# Substitutions in a minibinder against UPF0122 protein DHN18_01665

The target was the bacterial UPF0122 protein DHN18_01665, or possibly one domain of it.

Target sequence: MKNQTYRMTMLLDFYGEILTQRQREFFDLYYNEDLSLAEIAENYGISRQGVRDAIVRAETAMEELEDKTGLLKRFMRLREKIDAIEAAAAEIQKLNYRQYDNPELERLAGEIRTCAAALKE

Starting 90-residue binder: GIKASIEKVGDKEIVELIDEDGKVIGEVEDDVDDDDDSEEIRKIKVIIKAIAKIILRYLRKGPLTEEEEKAIKELTDYFQFLVFRLRALR

A model of the two together, with the target as the first chain:
Amino acid sequence: MKNQTYRMTMLLDFYGEILTQRQREFFDLYYNEDLSLAEIAENYGISRQGVRDAIVRAETAMEELEDKTGLLKRFMRLREKIDAIEAAAAEIQKLNYRQYDNPELERLAGEIRTCAAALKE
Amino acid sequence: GIKASIEKVGDKEIVELIDEDGKVIGEVEDDVDDDDDSEEIRKIKVIIKAIAKIILRYLRKGPLTEEEEKAIKELTDYFQFLVFRLRALR
């Protein structure tokens, strides 16, 4: 998934409840279902510009709230730290396999990776 | 922390957000939405919408007092808690 699509999906997860039903539907169809503006417009019997305006308004509303709350930014920073921890544990496993073959090191690094994976779900 | 009070009045719901001192920091009226799976999920969604409306209302009115800044911080924390709780219930 591309980074822009991931950000839009996360905005919808955090702030989607603030949108009107139509805004939420158009946003979801465009970013998650990968429909074109023309396809959405045809399905709802309105112009392509009307669809685009609704999506832009939805994005603007969610970004205004994010600008004040910082919740998505905080979440993304936490995820970066969890990824770094997992990567370090993976490097420990590689070093251990190459040089030490120590079962306690394998167990401990594995537990760290399992915990990090659970935090990301 | 923040508490929420929900009251149904006809086809509307009135949500009050109340700080630790018992002060009402915001009140929002919204239409009743009947499409939720459970009463807990429905209440969480109503409160999330109310908090968002209150935060946006403060943001758009201009500079905030220290008291308002504190209220927004508490509302943001509660909002985050509810969003994650909602995701866990779905």
């Amino acid at each position: 998934m591309k980074n822009q699509t991931y950000r839009m999906t996360m905005l919808l997860d955090f702030y989607g409840e603030i949108l009107t039903q139509r805004q939420r539907e158009f946003f979801d169809l465009y970013y998650n279902e990968d429909l074109s503006l023309a396809e959405i417009a045809e399905n709802y019997g309105i112009s392509r510009q009307g669809v685009r305006d609704a999506i832009v308004r939805a994005e603007t509303a969610m970004e205004e709230l994010e600008d004040k709350t910082g919740l998505l930014k905080r979440f993304m920073r936490l995820r970066e730290k969890i990824d770094a921890i997992e990567a370090a544990a993976a490097e420990i496993q590689k070093l251990n396999y190459r040089q030490y073959d120590n079962p306690e090191l394998e167990r401990l690094a594995g537990e760290i990776r399992t915990c990090a994976a659970a935090l990301k779900e | 922390g923040i508490k929420a009070s929900i009251e149904k009045v006809g086809d509307k719901e009135i949500v009050e957000l109340i700080d630790e001192d018992g002060k009402v920091i915001g009140e929002v009226e919204d239409d009743v939405d009947d499409d939720d799976d459970s009463e807990e999920i429905r209440k969480i969604k109503v409160i999330i919408k109310a908090i968002a409306k209150i935060i946006l209302r403060y943001l758009r009115k201009g500079p905030l007092t220290e008291e308002e800044e504190k209220a927004i911080k508490e509302l943001t924390d509660y909002f985050q808690f509810l969003v994650f709780r909602l995701r866990a219930l779905r």

The site was largely helical, with hydrophobic target residues (Phe14, Tyr15, Ile18, Leu65, Leu71) alongside charged ones (Asp13, Glu17, Glu64, Lys68, Arg74). The binder met it with two helices. All structures and changes in binding were computed, not measured. Each mutant was built on and compared with the incumbent, the best design so far. Residues are the binder's unless marked as the target's.

## p.Lys45Leu + p.Leu59Ile + p.Arg90Gln

This mutant was predicted to bind far worse and could not be placed reliably. Lys45 and Arg90 had both met target Glu17, and Leu59 had rested against target Lys68. Removing positive charge beside the glutamate may have hurt.

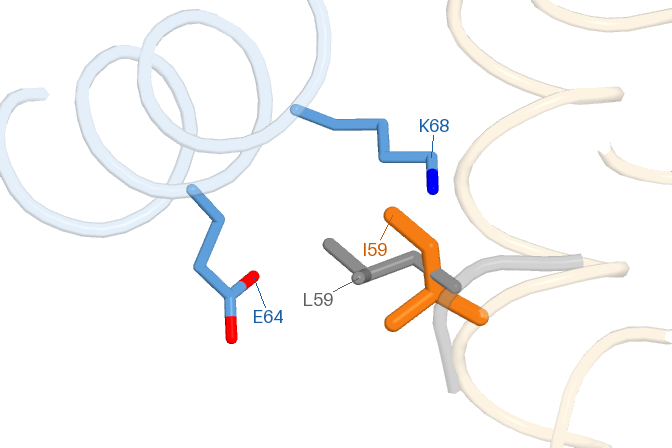
p.Leu59Ile overlaid on the earlier pose near target Glu64 and Lys68, with the old side chain gray, the new orange and target residues blue. These views use one predicted model apiece and draw its polar contacts as dashes; a bond that most other predictions lack is treated as absent in the text.

## p.Ile55Phe + p.Leu59Tyr + p.Asp77Ala

The calculation disfavored this set, leaving its pose uncertain. Ile55 and Leu59 had lain against target Leu65 and Lys68, respectively, where aromatic rings may have been too bulky. Asp77 had only grazed target Arg74.

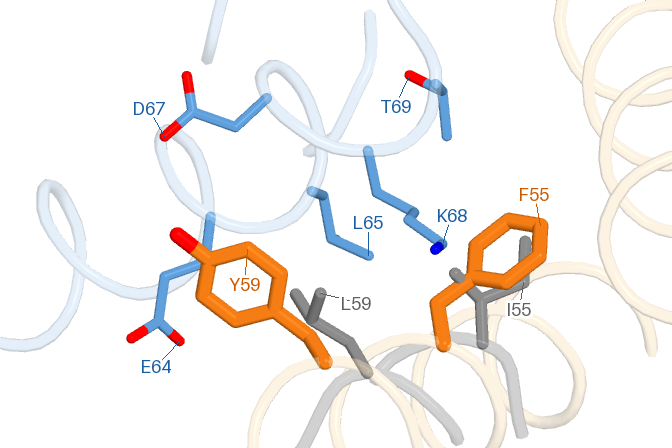
p.Ile55Phe + p.Leu59Tyr near target Glu64, Leu65 and Lys68.

## p.Ala52Gly + p.Glu69Leu + p.Arg87Glu

Predicted binding fell sharply, and no dependable pose emerged. Ala52 had contacted target Ile18 and Leu65, while Glu69 had skimmed target Lys68. Glu87 put negative charge near target Asp13, possibly causing repulsion.

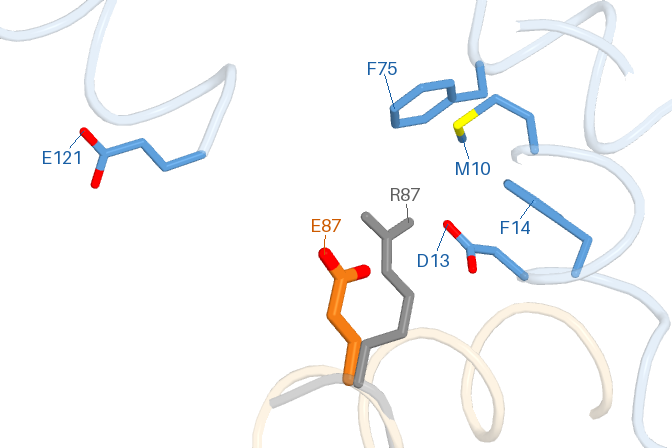
p.Arg87Glu overlaid on the earlier pose near target Asp13 and Phe14.

## p.Ile72Tyr + p.Phe84Tyr + p.Arg87Leu

This combination was predicted to bind worse, with its placement unresolved. Ile72 had leaned on target Lys68, and Arg87 had been peripheral. Phe84 had met target Phe14 and Phe75, a nonpolar patch perhaps unsuited to a hydroxyl.

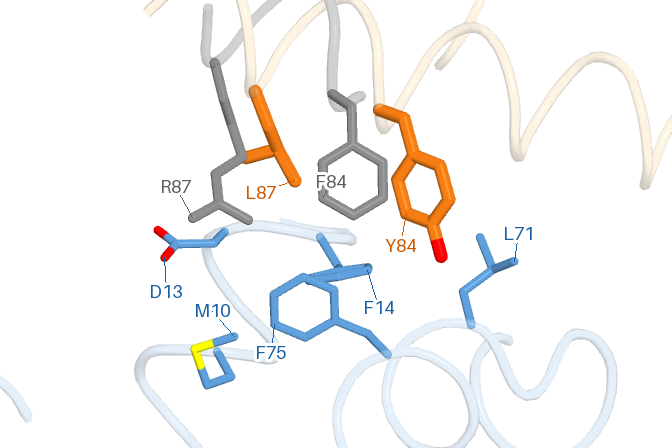
p.Phe84Tyr + p.Arg87Leu near target Phe14, Leu71 and Phe75.

## p.Lys45Arg + p.Arg60Gln + p.Phe84Arg

The mutant was disfavored by the calculation and lacked a trustworthy pose. Arg45 preserved the charge near target Glu17, but Gln60 could not reproduce the salt bridge to target Glu64, and Arg84 brought charge to a hydrophobic contact.

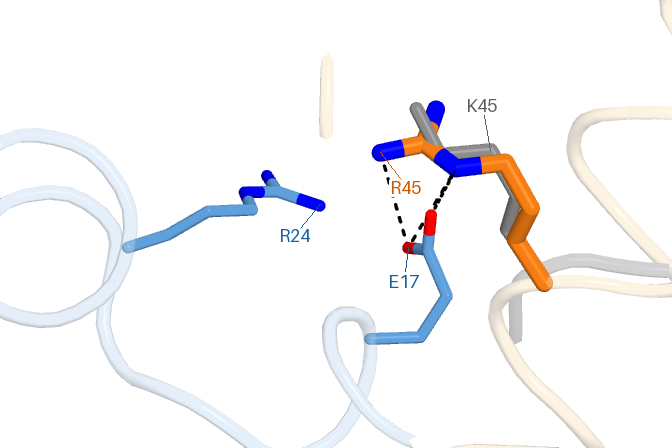
p.Lys45Arg near target Glu17 and Arg24.

## p.Asp31Glu + p.Glu74Lys + p.Gln80Glu

This mutant was predicted to bind better and became the incumbent. In the second helix, Glu80 kept its predecessor's packing against target Leu71 and turned a hydrogen bond with target Arg74 into a salt bridge. That pairing was the likeliest explanation, since positions 31 and 74 made no lasting target contact.

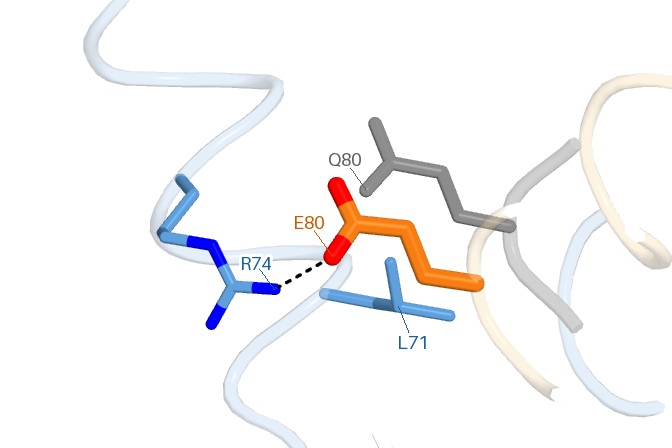
p.Gln80Glu near target Leu71 and Arg74.

## p.Ile2Val + p.Val46Lys + p.Thr76Val

The calculation strongly disfavored these substitutions and yielded no reliable complex. Only Thr76 had consistently touched the target, at its Thr69. Valine removed a hydroxyl there, but the contacts did not explain so large a decline.

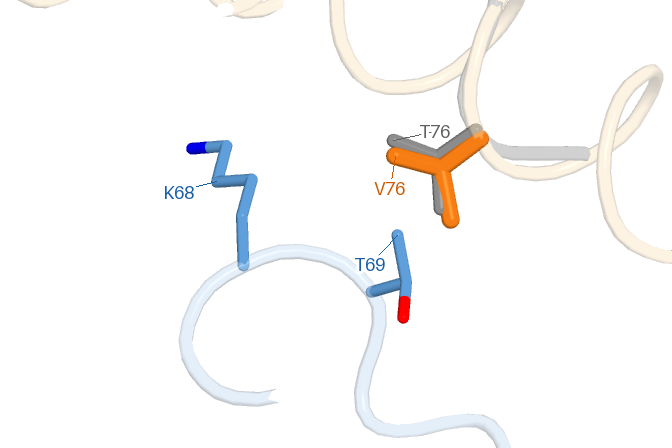
p.Thr76Val overlaid on the earlier pose near target Lys68 and Thr69.

## p.Asp33Lys + p.Ala52Gly + p.Ile72Leu

Predicted binding improved, and all three substitutions were carried forward. Lys33, in a loop, brushed target Gln21, and Leu72 maintained contact with target Lys68. Gly52 barely reached target Ile18 and Leu65, but Leu56 gained target Ala61 and Phe79 gained target Ile18, while Val83 and Phe84 lost some aromatic packing. Glycine may have let the helices settle differently, although it had also appeared in a strongly disfavored mutant.

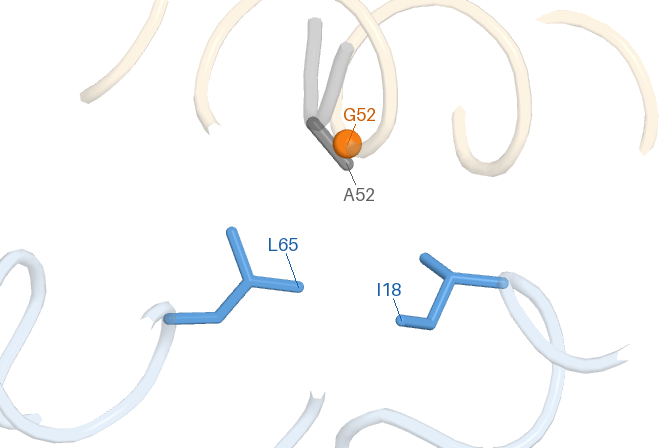
p.Ala52Gly near target Ile18 and Leu65.

## p.Val46Lys + p.Gly52Ala + p.Thr76Ile

This set was predicted to bind worse. Ala52 regained its packing against target Ile18 and Leu65, Ile76 pressed on target Thr69, and Lys46 made no stable contact. Leu56 and Phe79 lost their recent gains, suggesting that added local packing came at a cost elsewhere.

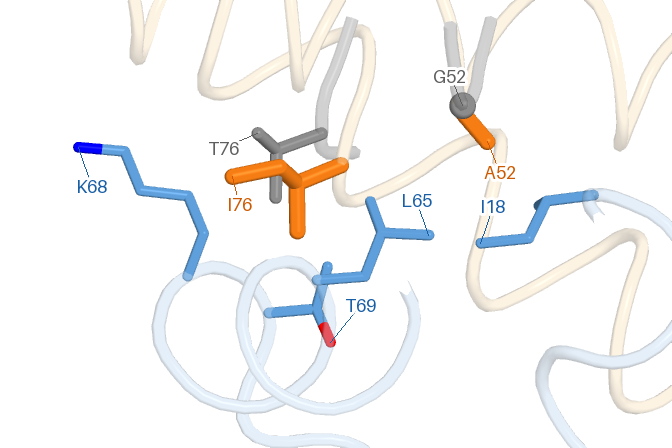
p.Gly52Ala + p.Thr76Ile near target Ile18, Leu65 and Thr69.

## p.Lys8Glu + p.Lys73Asp + p.Asp77Lys

Predicted binding was essentially unchanged, and the incumbent stayed. None of these charge reversals involved a persistent target contact, before or after.

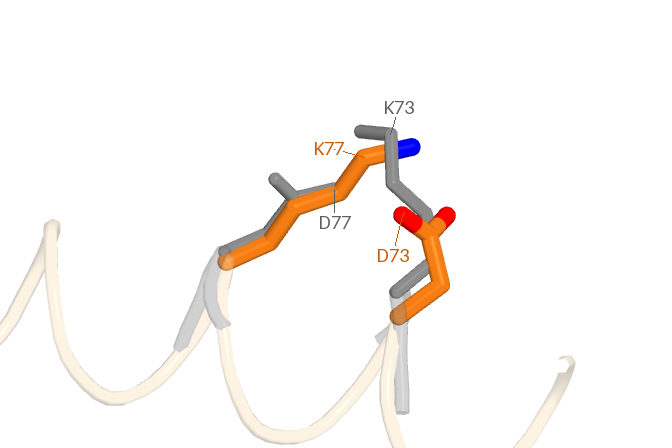
p.Lys73Asp + p.Asp77Lys, with no target residue close enough to draw.

## p.Ile55Thr + p.Phe79Ser + p.Arg90Tyr

The mutant was heavily disfavored by the calculation, and its pose was indeterminate. Phe79 had spanned target Tyr15, Ile18, Thr69 and Leu71, which a small polar serine probably could not cover. Thr55 also reduced hydrophobic surface near target Leu65, and Tyr90 removed the charge paired with target Glu17.

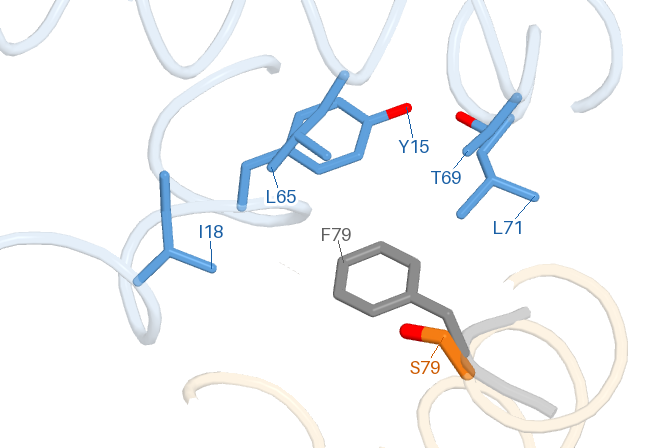
p.Phe79Ser overlaid on the earlier pose near target Tyr15, Ile18 and Leu71.

## p.Gly52Lys + p.Ile55Met + p.Arg60Lys

These substitutions were predicted to bind much worse and gave no credible placement. A long, charged Lys52 probably fitted poorly beside target Ile18 and Leu65. The contacts of Ile55 with target Leu65 and Arg60 with target Glu64 may also have suffered.

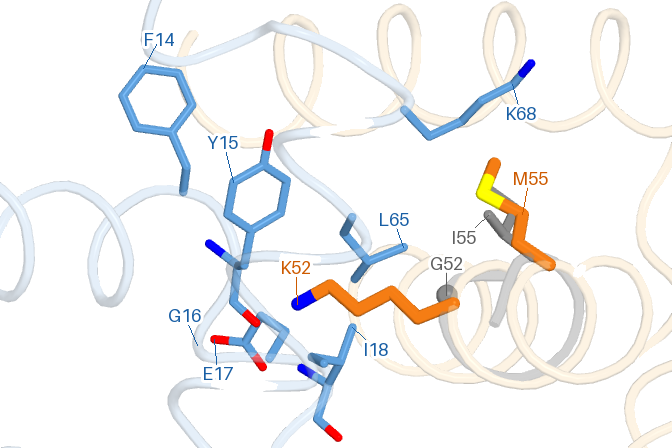
p.Gly52Lys + p.Ile55Met overlaid on the earlier pose near target Ile18 and Leu65.

## p.Lys33Gln + p.Ile48Met + p.Val83Ile

The calculation favored the incumbent over this mutant. Gln33 still brushed target Gln21, Met48 packed against target Glu17, and Ile83 shifted from target Leu71 to target Phe14 and Tyr15. Phe79 exchanged target Leu71 for target Leu65, and Phe84 lost target Phe14, so extra bulk may have displaced neighbors.

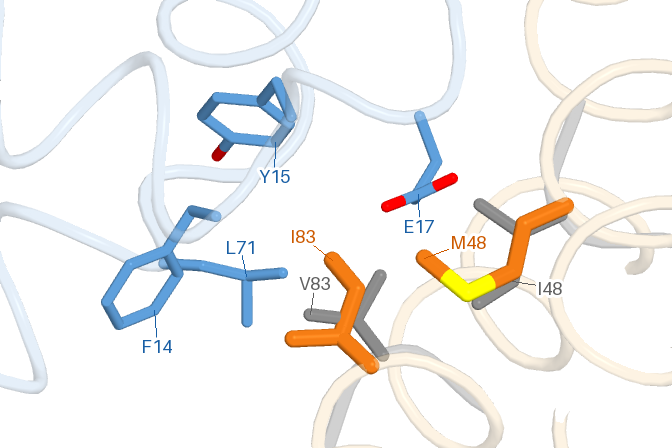
p.Ile48Met + p.Val83Ile near target Phe14, Tyr15 and Glu17.

## p.Lys33Tyr + p.Leu86Arg + p.Arg87Met

This mutant was predicted to bind about equally and was not retained. Arg86 formed a salt bridge with target Glu17 and a hydrogen bond to the backbone of target Asp13. Met87 kept contact with target Phe14 but lost the salt bridge Arg87 had acquired with target Asp13, perhaps offsetting the gain. Tyr33 only grazed target Glu17.

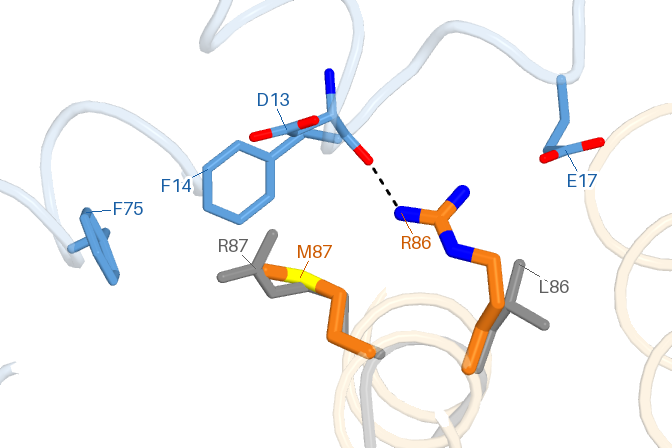
p.Leu86Arg + p.Arg87Met near target Asp13, Phe14 and Glu17.

## p.Leu59Val + p.Arg60Lys + p.Phe84Leu

The calculation showed no clear preference, so the incumbent remained. Val59 touched both target Glu64 and Lys68, whereas Lys60 lost the salt bridge to target Glu64. Leu84 retained target Leu71 but released target Phe14, which Val83 picked up, possibly in compensation.

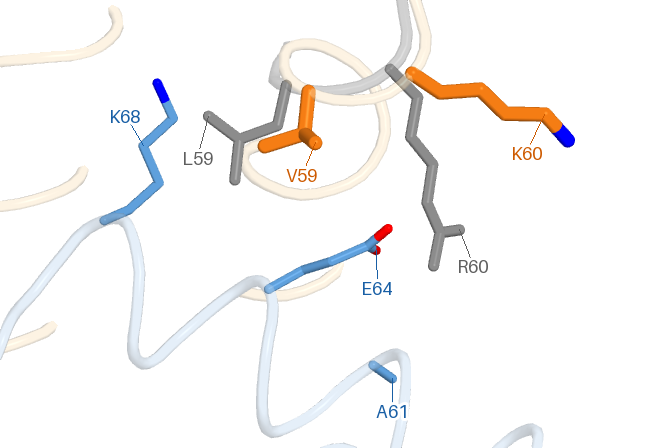
p.Leu59Val + p.Arg60Lys near target Glu64 and Lys68.

## p.Lys45Leu + p.Arg60Lys + p.Leu86Ala

Weaker binding was predicted for this set. Leu45 still lay against target Glu17 but offered no complementary charge, and Ala86 no longer reached that residue. Lys60 again missed target Glu64, and Leu56 and Phe79 lost packing. Because Lys60 had been tolerated once, it probably did not account for the decline alone.

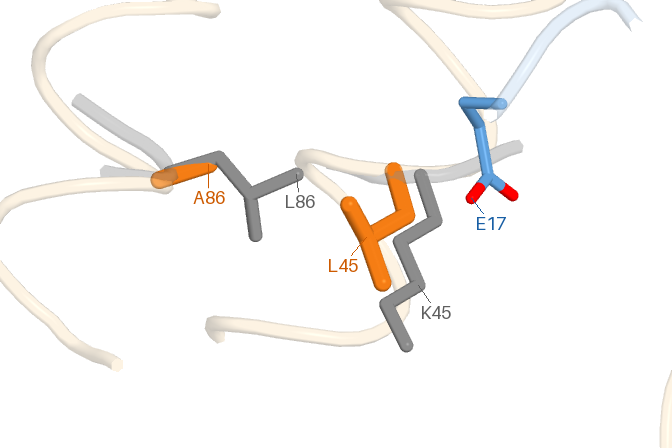
p.Lys45Leu + p.Leu86Ala near target Glu17.

## p.Glu20Pro + p.Lys73Asp + p.Phe84Met

The calculation favored this mutant, which replaced the incumbent. Asp73 formed a salt bridge with target Lys68, which it had not done when accompanied by Glu8 and Lys77. Met84 kept target Leu71 and ceded target Phe14 to Val83, while Pro20, in a loop, had no regular target contact. Thr76 and Glu80 gained packing, and Phe79 lost target Leu71. The new charge pair plausibly helped, but no substitution was isolated.

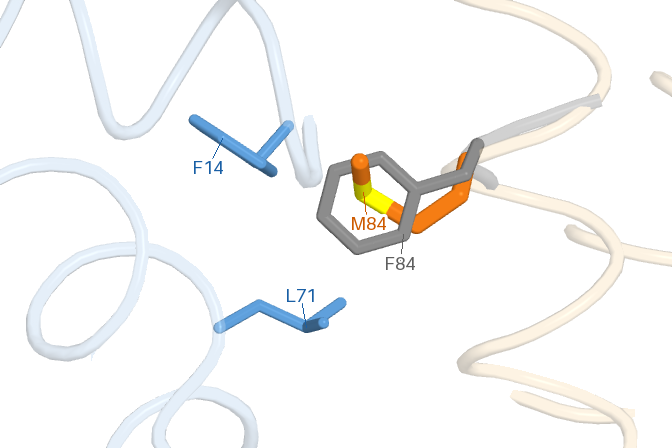
p.Phe84Met near target Phe14 and Leu71.

## What the predictions favored

The best design combined p.Glu20Pro + p.Asp31Glu + p.Asp33Lys + p.Ala52Gly + p.Ile72Leu + p.Lys73Asp + p.Glu74Lys + p.Gln80Glu + p.Phe84Met. It was predicted to bind far better than the starting design, with a confidently modelled interface.

Final sequence: GIKASIEKVGDKEIVELIDPDGKVIGEVEDEVKDDDDSEEIRKIKVIIKAIGKIILRYLRKGPLTEEEEKALDKLTDYFEFLVMRLRALR

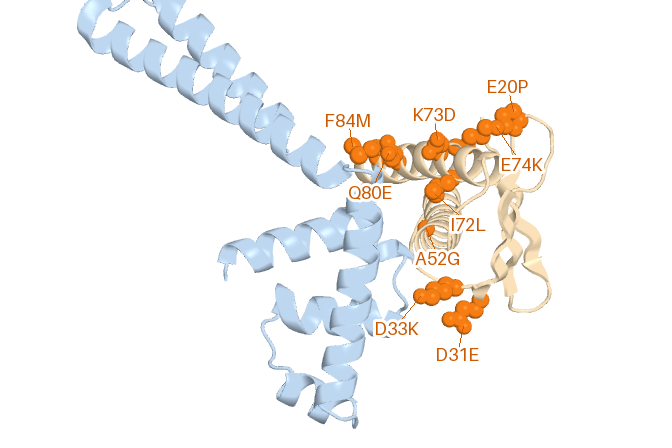
The final complex, with the target pale blue, the binder pale orange and side chains differing from the start as orange spheres.

The predictions favored a hydrophobic center: Ile55 and Leu56 against target Leu65, Phe79 against target Tyr15 and Ile18, and nonpolar Val83 and Met84 over the target's Phe14 and Leu71 patch. Aliphatic residues at 59 and 72 suited target Lys68, and position 52 fared best as glycine.

Around that center, they favored complementary charge: Lys45 and Lys49 by target Glu17, Arg60 by target Glu64, Arg87 by target Asp13, Asp73 by target Lys68, and Glu80 by target Arg74.

Since substitutions always came in groups, the cautions are inferences. The predictions argued against bulk at 52, aromatics at 59 or 72, a small polar residue at 79, tyrosine or arginine at 84, and negative charge at 87. Every mutant replacing Lys45, Ile55, Thr76 or Arg90 was also disfavored.